# Designing a nanobody against MoaD

The target is the molybdenum cofactor biosynthesis protein MoaD from Eubacteriales.

Target sequence: MQVTVKLFGDLREGRFEEKTSELKENSRVIDVIKKHNLPLEEVAICMVNSEQAEFGRILQNQDTVAFSPPVGGM

Starting nanobody: EVQLVESGGGVVQPGGSLRLSCAASGFTVGSYYMSWVRQAPGKGPEWVSSITANIGKTLYADSVKGRFTISRDNSKNTLYLQMNSLRPEDTALYYCARDGFIIDGSHLYHYYDHSSQGTLVTVSS

This is the structural model for those sequences.
Amino acid sequence: MQVTVKLFGDLREGRFEEKTSELKENSRVIDVIKKHNLPLEEVAICMVNSEQAEFGRILQNQDTVAFSPPVGGM
Amino acid sequence: EVQLVESGGGVVQPGGSLRLSCAASGFTVGSYYMSWVRQAPGKGPEWVSSITANIGKTLYADSVKGRFTISRDNSKNTLYLQMNSLRPEDTALYYCARDGFIIDGSHLYHYYDHSSQGTLVTVSS
Repeated sequence: MQVTVKLFGDLREGRFEEKTSELKENSRVIDVIKKHNLPLEEVAICMVNSEQAEFGRILQNQDTVAFSPPVGGM
Repeated sequence: EVQLVESGGGVVQPGGSLRLSCAASGFTVGSYYMSWVRQAPGKGPEWVSSITANIGKTLYADSVKGRFTISRDNSKNTLYLQMNSLRPEDTALYYCARDGFIIDGSHLYHYYDHSSQGTLVTVSS
């Protein structure tokens, strides 16, 4: 299955802004974090299809998954 | 229905302490990026502190670092703000907010999609 992965802030450095990733069926958000070597401490915001999601959420084909480091302010 | 209900405000002398609570219903507090915001009389809103979803990393405005502590208790679905060494300039209406965020192209923006009504904290001698 394929998902679109979006990275924000310093997570982009040495990586990418947006990429299609190939995943095994029933892959979870945490599996994408590991696949792209994201530092877990810096994954402060996790969204699937524009909704916040837990690391254990099972992904579906054509999902969009977004990760961001902590952002202060409002 | 998503609801946030805060409590714990009051009048305290400078140097005193208060603990604010924000009880959440209709969602799991640990699954969302949560913030405390304050608004002093005649001023606009000012971000105070946040706790991130999942891992629970904490962030603070420079004006409150070392004095305020944000925390959550997922078993009670409640967010807290422990306020120590209070100063007159901390006087404000304090409310908690859930950050839903908006992605617009390559940018990610804060979006408080639900907030509490607020509890008044007055710091005066």

All structures and binding outcomes here are computed predictions, with nothing measured at the bench.

## N to D at position 54

What happens when this binder amide becomes an acid?

Prediction: The mutant is a poorer predicted binder. N54 rests against target F55, whereas D54 finds no steady partner, and binder hydrogen bonds to target Q52 and E54 disappear. An acid may be unwelcome near target E54. The starting sequence remains the working design.

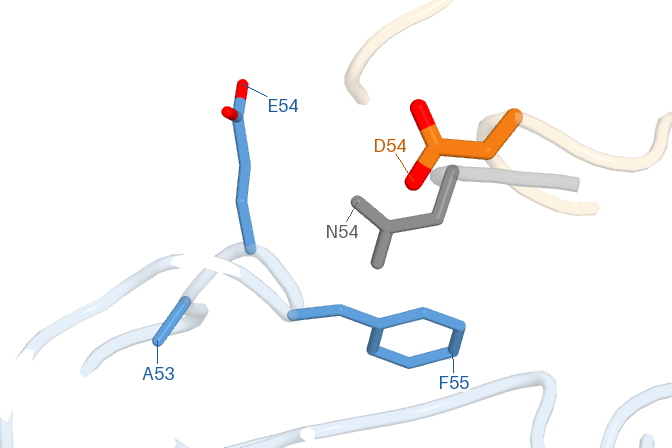
N to D at position 54 near target A53, E54 and F55, with the old side chain gray, the new orange and target residues blue. Each close-up shows one of several predicted models, with close polar atoms joined by dashes; some don't hold up in repeat predictions, and the text doesn't count them.

## F to L at position 101

How does leucine compare with an aromatic ring?

Prediction: Predicted affinity falls. F101 touches target I45, M47, Q52 and V71. Leucine keeps all but V71, suggesting that this largely hydrophobic patch rewards the ring's reach.

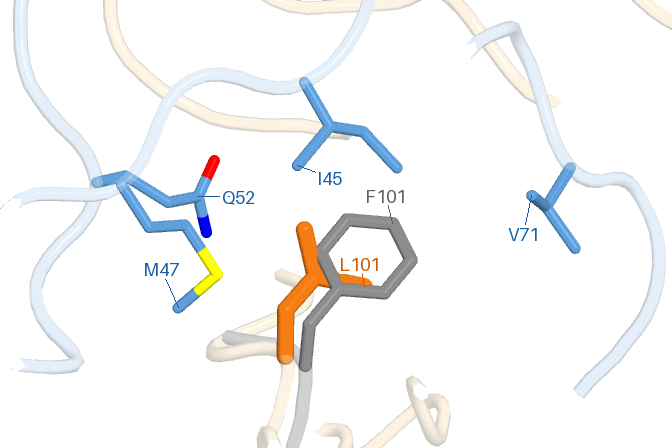
F to L at position 101, with target I45, M47, Q52 and V71.

## I to T at position 103, Y to H at position 112

What do two smaller side chains do?

Prediction: Together they are predicted to impair binding. I103 lies against target strand residues F8 and M47, while threonine only grazes F8. H112 loses tyrosine's contacts with target G73 and M74, and binder S106 loses its hydrogen bond to target R12. Either change could be responsible.

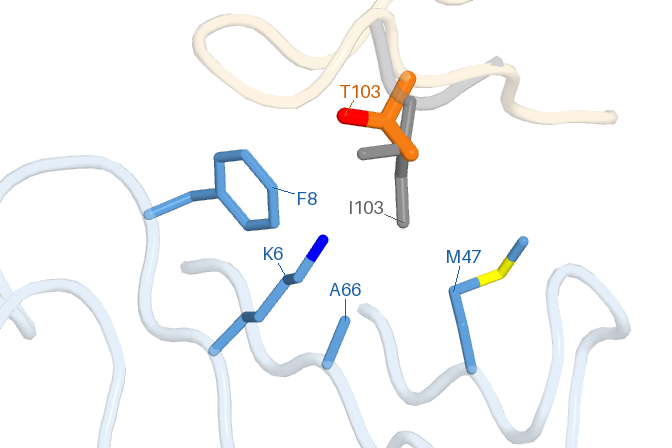
I to T at position 103, with target K6, F8, M47 and A66.

## Y to W at position 112

And if position 112 alone changes, to tryptophan?

Prediction: The change is predicted to be tolerated, without gain, and is not kept. The hydrogen bond to target G73's backbone and the packing against M74 both vanish. They seem dispensable, which hints that position 103 matters more in the previous mutant.

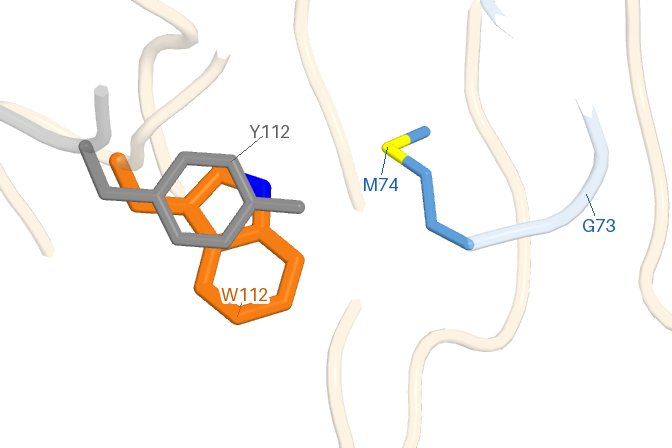
Y to W at position 112, with target G73 and M74.

## Y to D at position 33

What follows when this ring gives way to a short acid?

Prediction: The change is predicted to weaken binding. Y33 packs against target I45 and V71 and hydrogen-bonds with Q52 and V71. Aspartate merely brushes A44, I45 and Q52, and its charge probably suits these mostly nonpolar surroundings poorly.

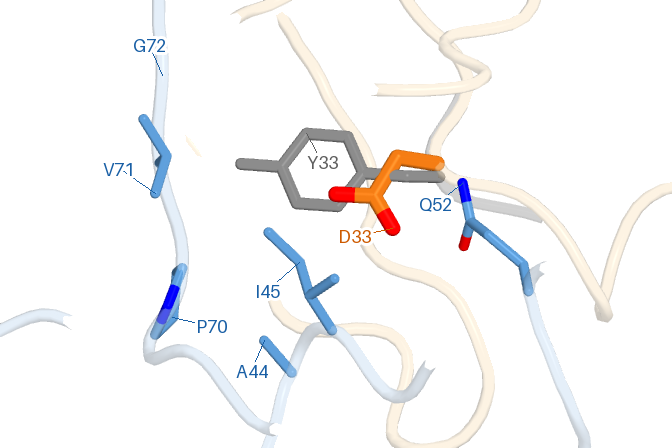
Y to D at position 33, with target A44, I45, Q52 and V71.

## F to V at position 101

How does valine fare here?

Prediction: Predicted affinity falls sharply. Valine retains target I45 and M47 but reaches neither Q52 nor V71. Despite a new backbone hydrogen bond elsewhere, binder L59, L108 and H110 also lose contacts. From phenylalanine through leucine to valine, shrinking appears increasingly costly.

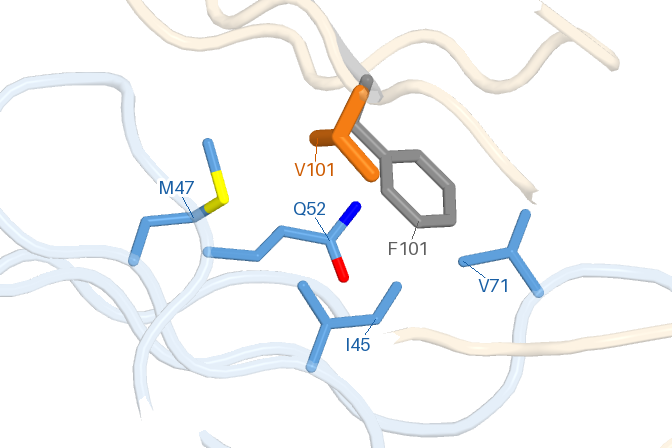
F to V at position 101, with target I45, M47, Q52 and V71.

## N to Y at position 54

What about a ring in place of this amide?

Prediction: The change is predicted to improve binding, and it enters the working design. Tyrosine trades contact with target F55 for packing against A53 and E54. Its broad, uncharged face may fit this loop well enough to outweigh contacts lost by binder S31, Y32 and T52.

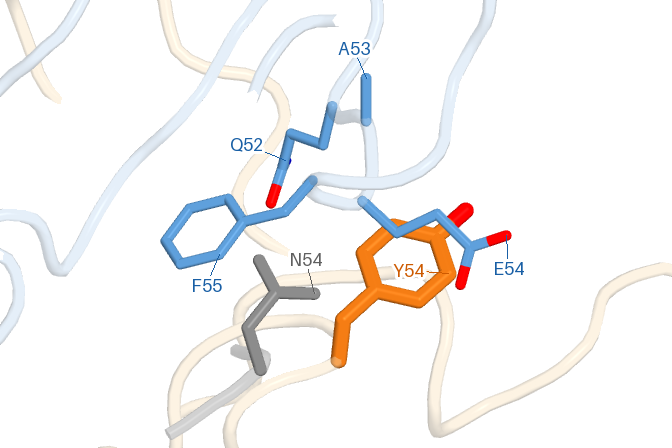
N to Y at position 54, with target Q52 through F55.

## Y to G at position 33, I to R at position 55

What if one side chain disappears while another lengthens and gains a charge?

Prediction: Predicted affinity rises, and both changes carry forward. G33 gives up target I45 and V71 but keeps its backbone hydrogen bond to Q52. R55 touches target F55, as isoleucine does, and adds a hydrogen bond to V43's backbone. That bond may help, though neither change is tested alone.

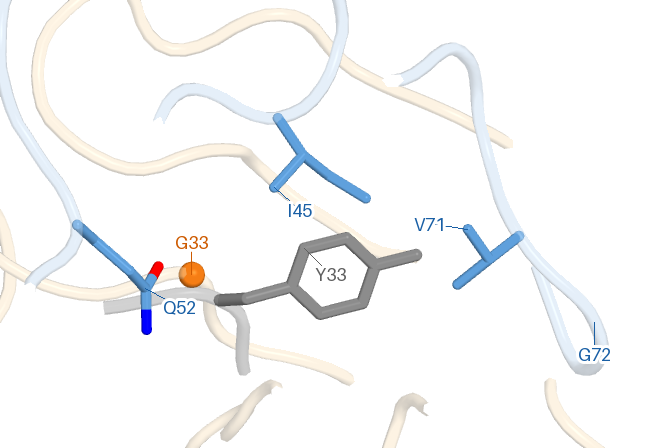
Y to G at position 33, with target I45, Q52, V71 and G72.

## S to D at position 106

Does a negative charge matter here?

Prediction: Predicted affinity holds about steady, so S106 stays. Both residues hydrogen-bond to target R12 through their own backbone, which may explain the indifference, even with aspartate near the like charge of target E17.

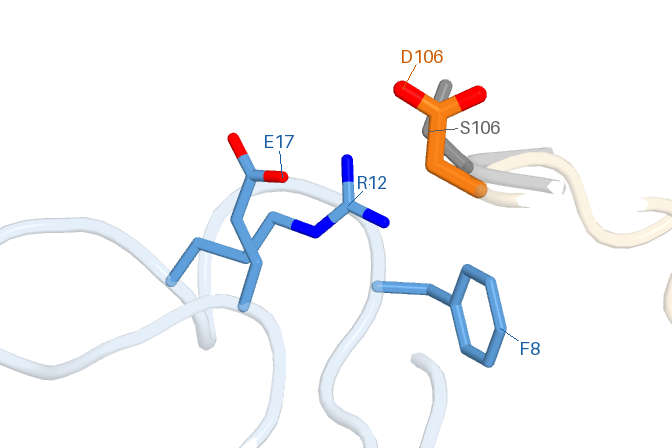
S to D at position 106, with target F8, R12 and E17.

## L to D at position 59, G to Y at position 100

How does the binder respond to an added acid and ring?

Prediction: The pair is predicted to be severely damaging. D59 keeps leucine's contact with target P70 and adds a hydrogen bond to G72's backbone. Y100, like glycine, hardly meets the target. Elsewhere, packing around target M74 shifts and binder K57 loses a hydrogen bond to target E41. These mixed effects do not readily explain so large a fall.

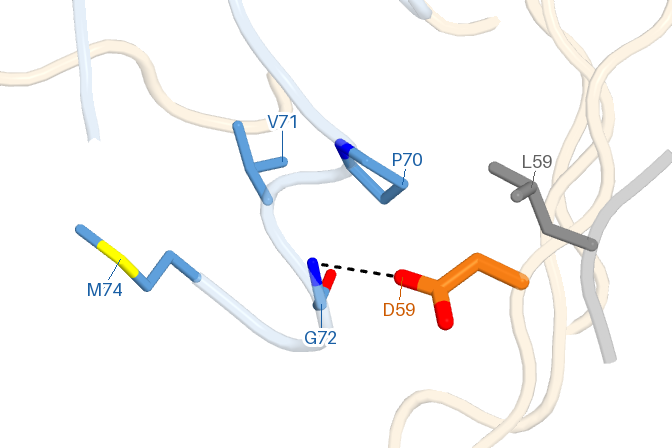
L to D at position 59, with target P70, V71, G72 and M74.

## Y to F at position 32, K to M at position 57

What comes of removing a hydroxyl and a positive charge?

Prediction: This mutant is a better predicted binder and becomes the working design. Either ring at position 32 only skims target Q52. M57 keeps contact with target A44 and replaces lysine's hydrogen bond to E41's backbone with packing, while binder R55 gains a hydrogen bond to target L40's backbone. A closer fit there is plausible, but the credit belongs to the pair.

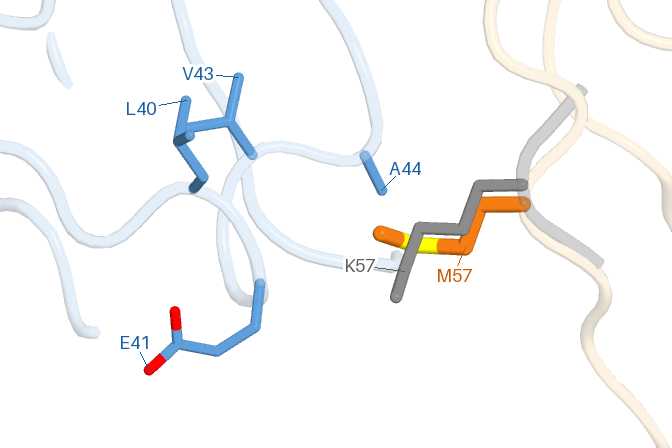
K to M at position 57, with target L40, E41, V43 and A44.

## S to D at position 106, H to S at position 107

How does aspartate behave with a smaller neighbor?

Prediction: Both changes together are predicted to be tolerated, but neither is kept. The backbone hydrogen bond to target R12 persists, and serine, like histidine, scarcely touches target F8. Neither side chain seems to contribute much.

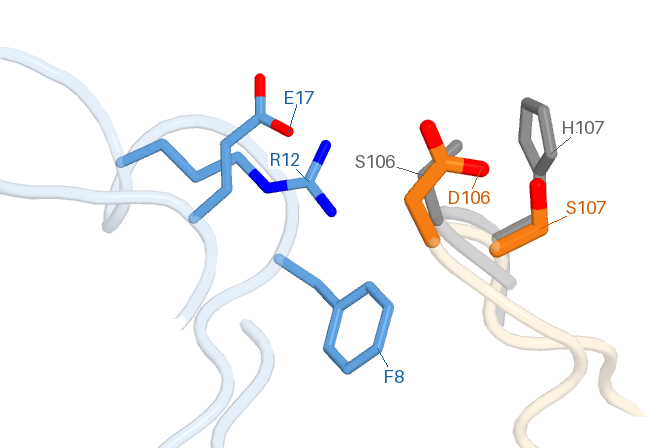
S to D at position 106 and H to S at position 107, with target F8, R12 and E17.

## F to L at position 32, G to H at position 33

What if one position loses a ring and the next gains one?

Prediction: Predicted binding is essentially unchanged, and the working design stands. L32 makes fuller contact with target Q52, and H33 preserves the backbone hydrogen bond to it. Packing gained around target G72 and M74 may offset binder M57's lost contact with target E41.

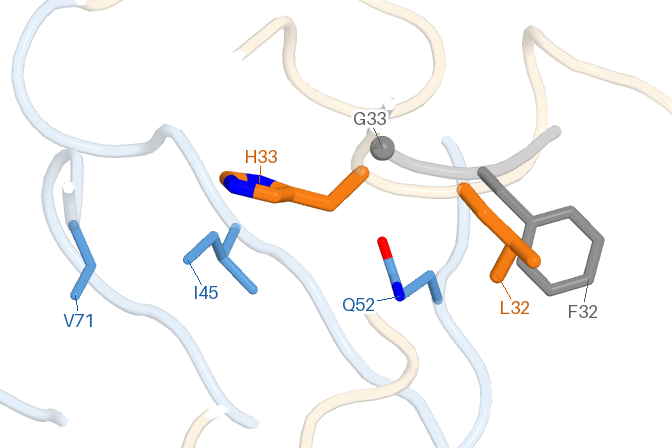
F to L at position 32 and G to H at position 33, with target I45, Q52 and V71.

## H to I at position 110

What does a branched hydrocarbon do in histidine's place?

Prediction: It is predicted to weaken binding. H110 spans target V71 and M74, whereas isoleucine meets only V71, and binder M57 slips off target E41. The flat ring may fit the target's tail better.

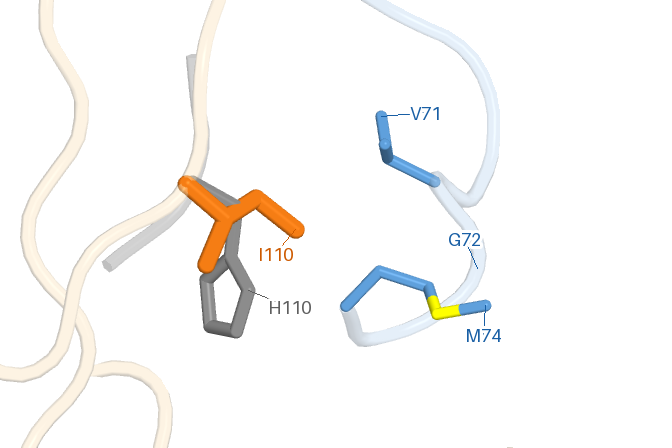
H to I at position 110, with target V71, G72 and M74.

## Y to E at position 54, R to L at position 55

How do glutamate and leucine fare side by side?

Prediction: The mutant is a far poorer predicted binder. Glutamate loses target A53 and sits against the like-charged target E54. Leucine keeps target F55 but cannot make arginine's hydrogen bonds to the L40 and V43 backbones. Both changes may contribute.

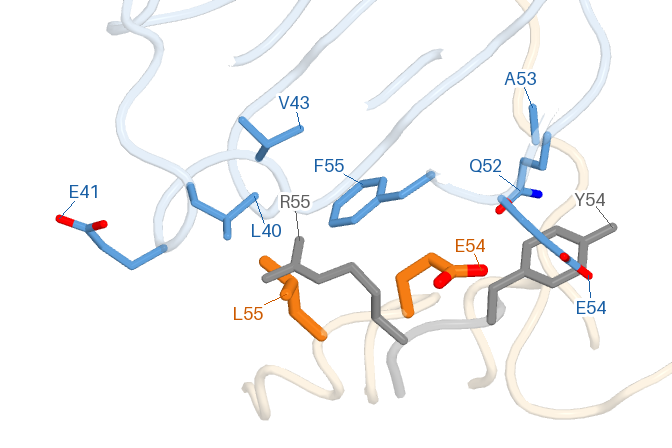
Y to E at position 54 and R to L at position 55, with target L40, V43, A53, E54 and F55.

## Y to E at position 54, H to G at position 107

And the same glutamate paired with a glycine instead?

Prediction: The pair is predicted to impair binding greatly. Position 107 remains marginal to target F8, while glutamate again loses target A53 and approaches target E54's charge. The shared glutamate is the likelier cause, though it is not isolated.

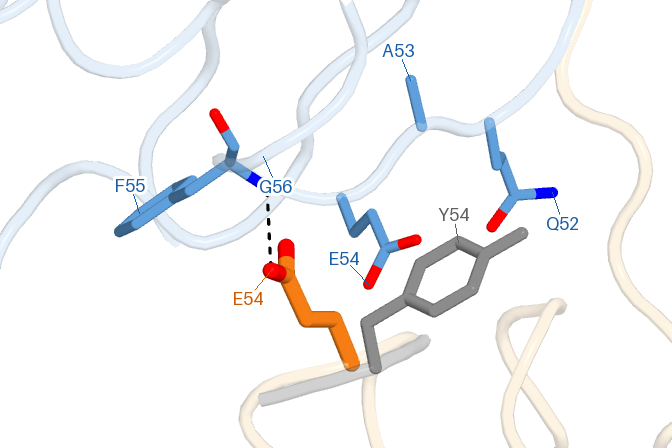
Y to E at position 54, with target Q52 through G56.

## Y to K at position 54

What does a positive charge do here?

Prediction: Predicted affinity falls steeply. Tyrosine lies against target A53 and E54, but the lysine mutant cannot be placed reliably on the target, so contacts offer no explanation. Opposite charge alone apparently cannot replace the ring.

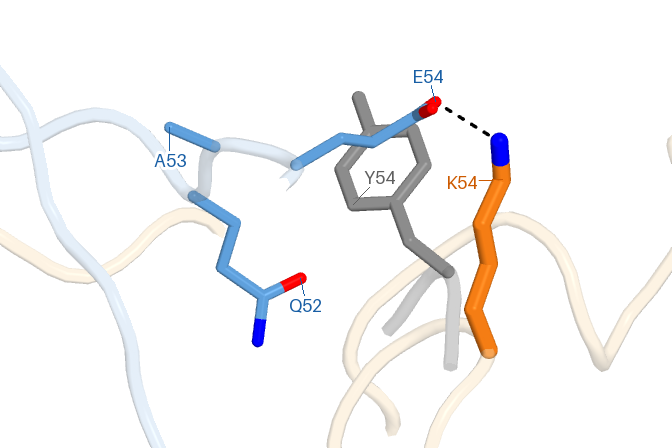
Y to K at position 54, with target Q52, A53 and E54.

## The final design and what MoaD wants

The best design, a far better predicted binder than the start, has a confidently modelled interface. It carries Y to F at position 32, Y to G at position 33, N to Y at position 54, I to R at position 55 and K to M at position 57.

Final nanobody: EVQLVESGGGVVQPGGSLRLSCAASGFTVGSFGMSWVRQAPGKGPEWVSSITAYRGMTLYADSVKGRFTISRDNSKNTLYLQMNSLRPEDTALYYCARDGFIIDGSHLYHYYDHSSQGTLVTVSS

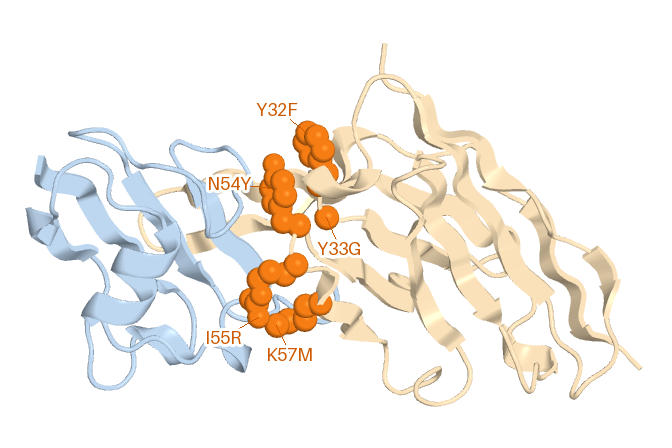
The final complex, with the target pale blue, the binder pale orange and changed side chains as orange spheres.

The predictions favor rings at three binder positions: Y54 against target A53 and E54, F101 over target I45, M47 and Q52, and H110 across target V71 and M74. They also favor, on evidence from paired changes, R55 donating hydrogen bonds to the target's L40 and V43 backbones, M57 against target E41 and A44, and hydrophobic I103 on target F8. Binder positions 33 and 106 bond through their backbones and allow some variety.

The predictions disfavor smaller aliphatic residues at binder position 101, isoleucine at 110, aspartate at 33, D59 combined with Y100, and a charge of either sign at 54.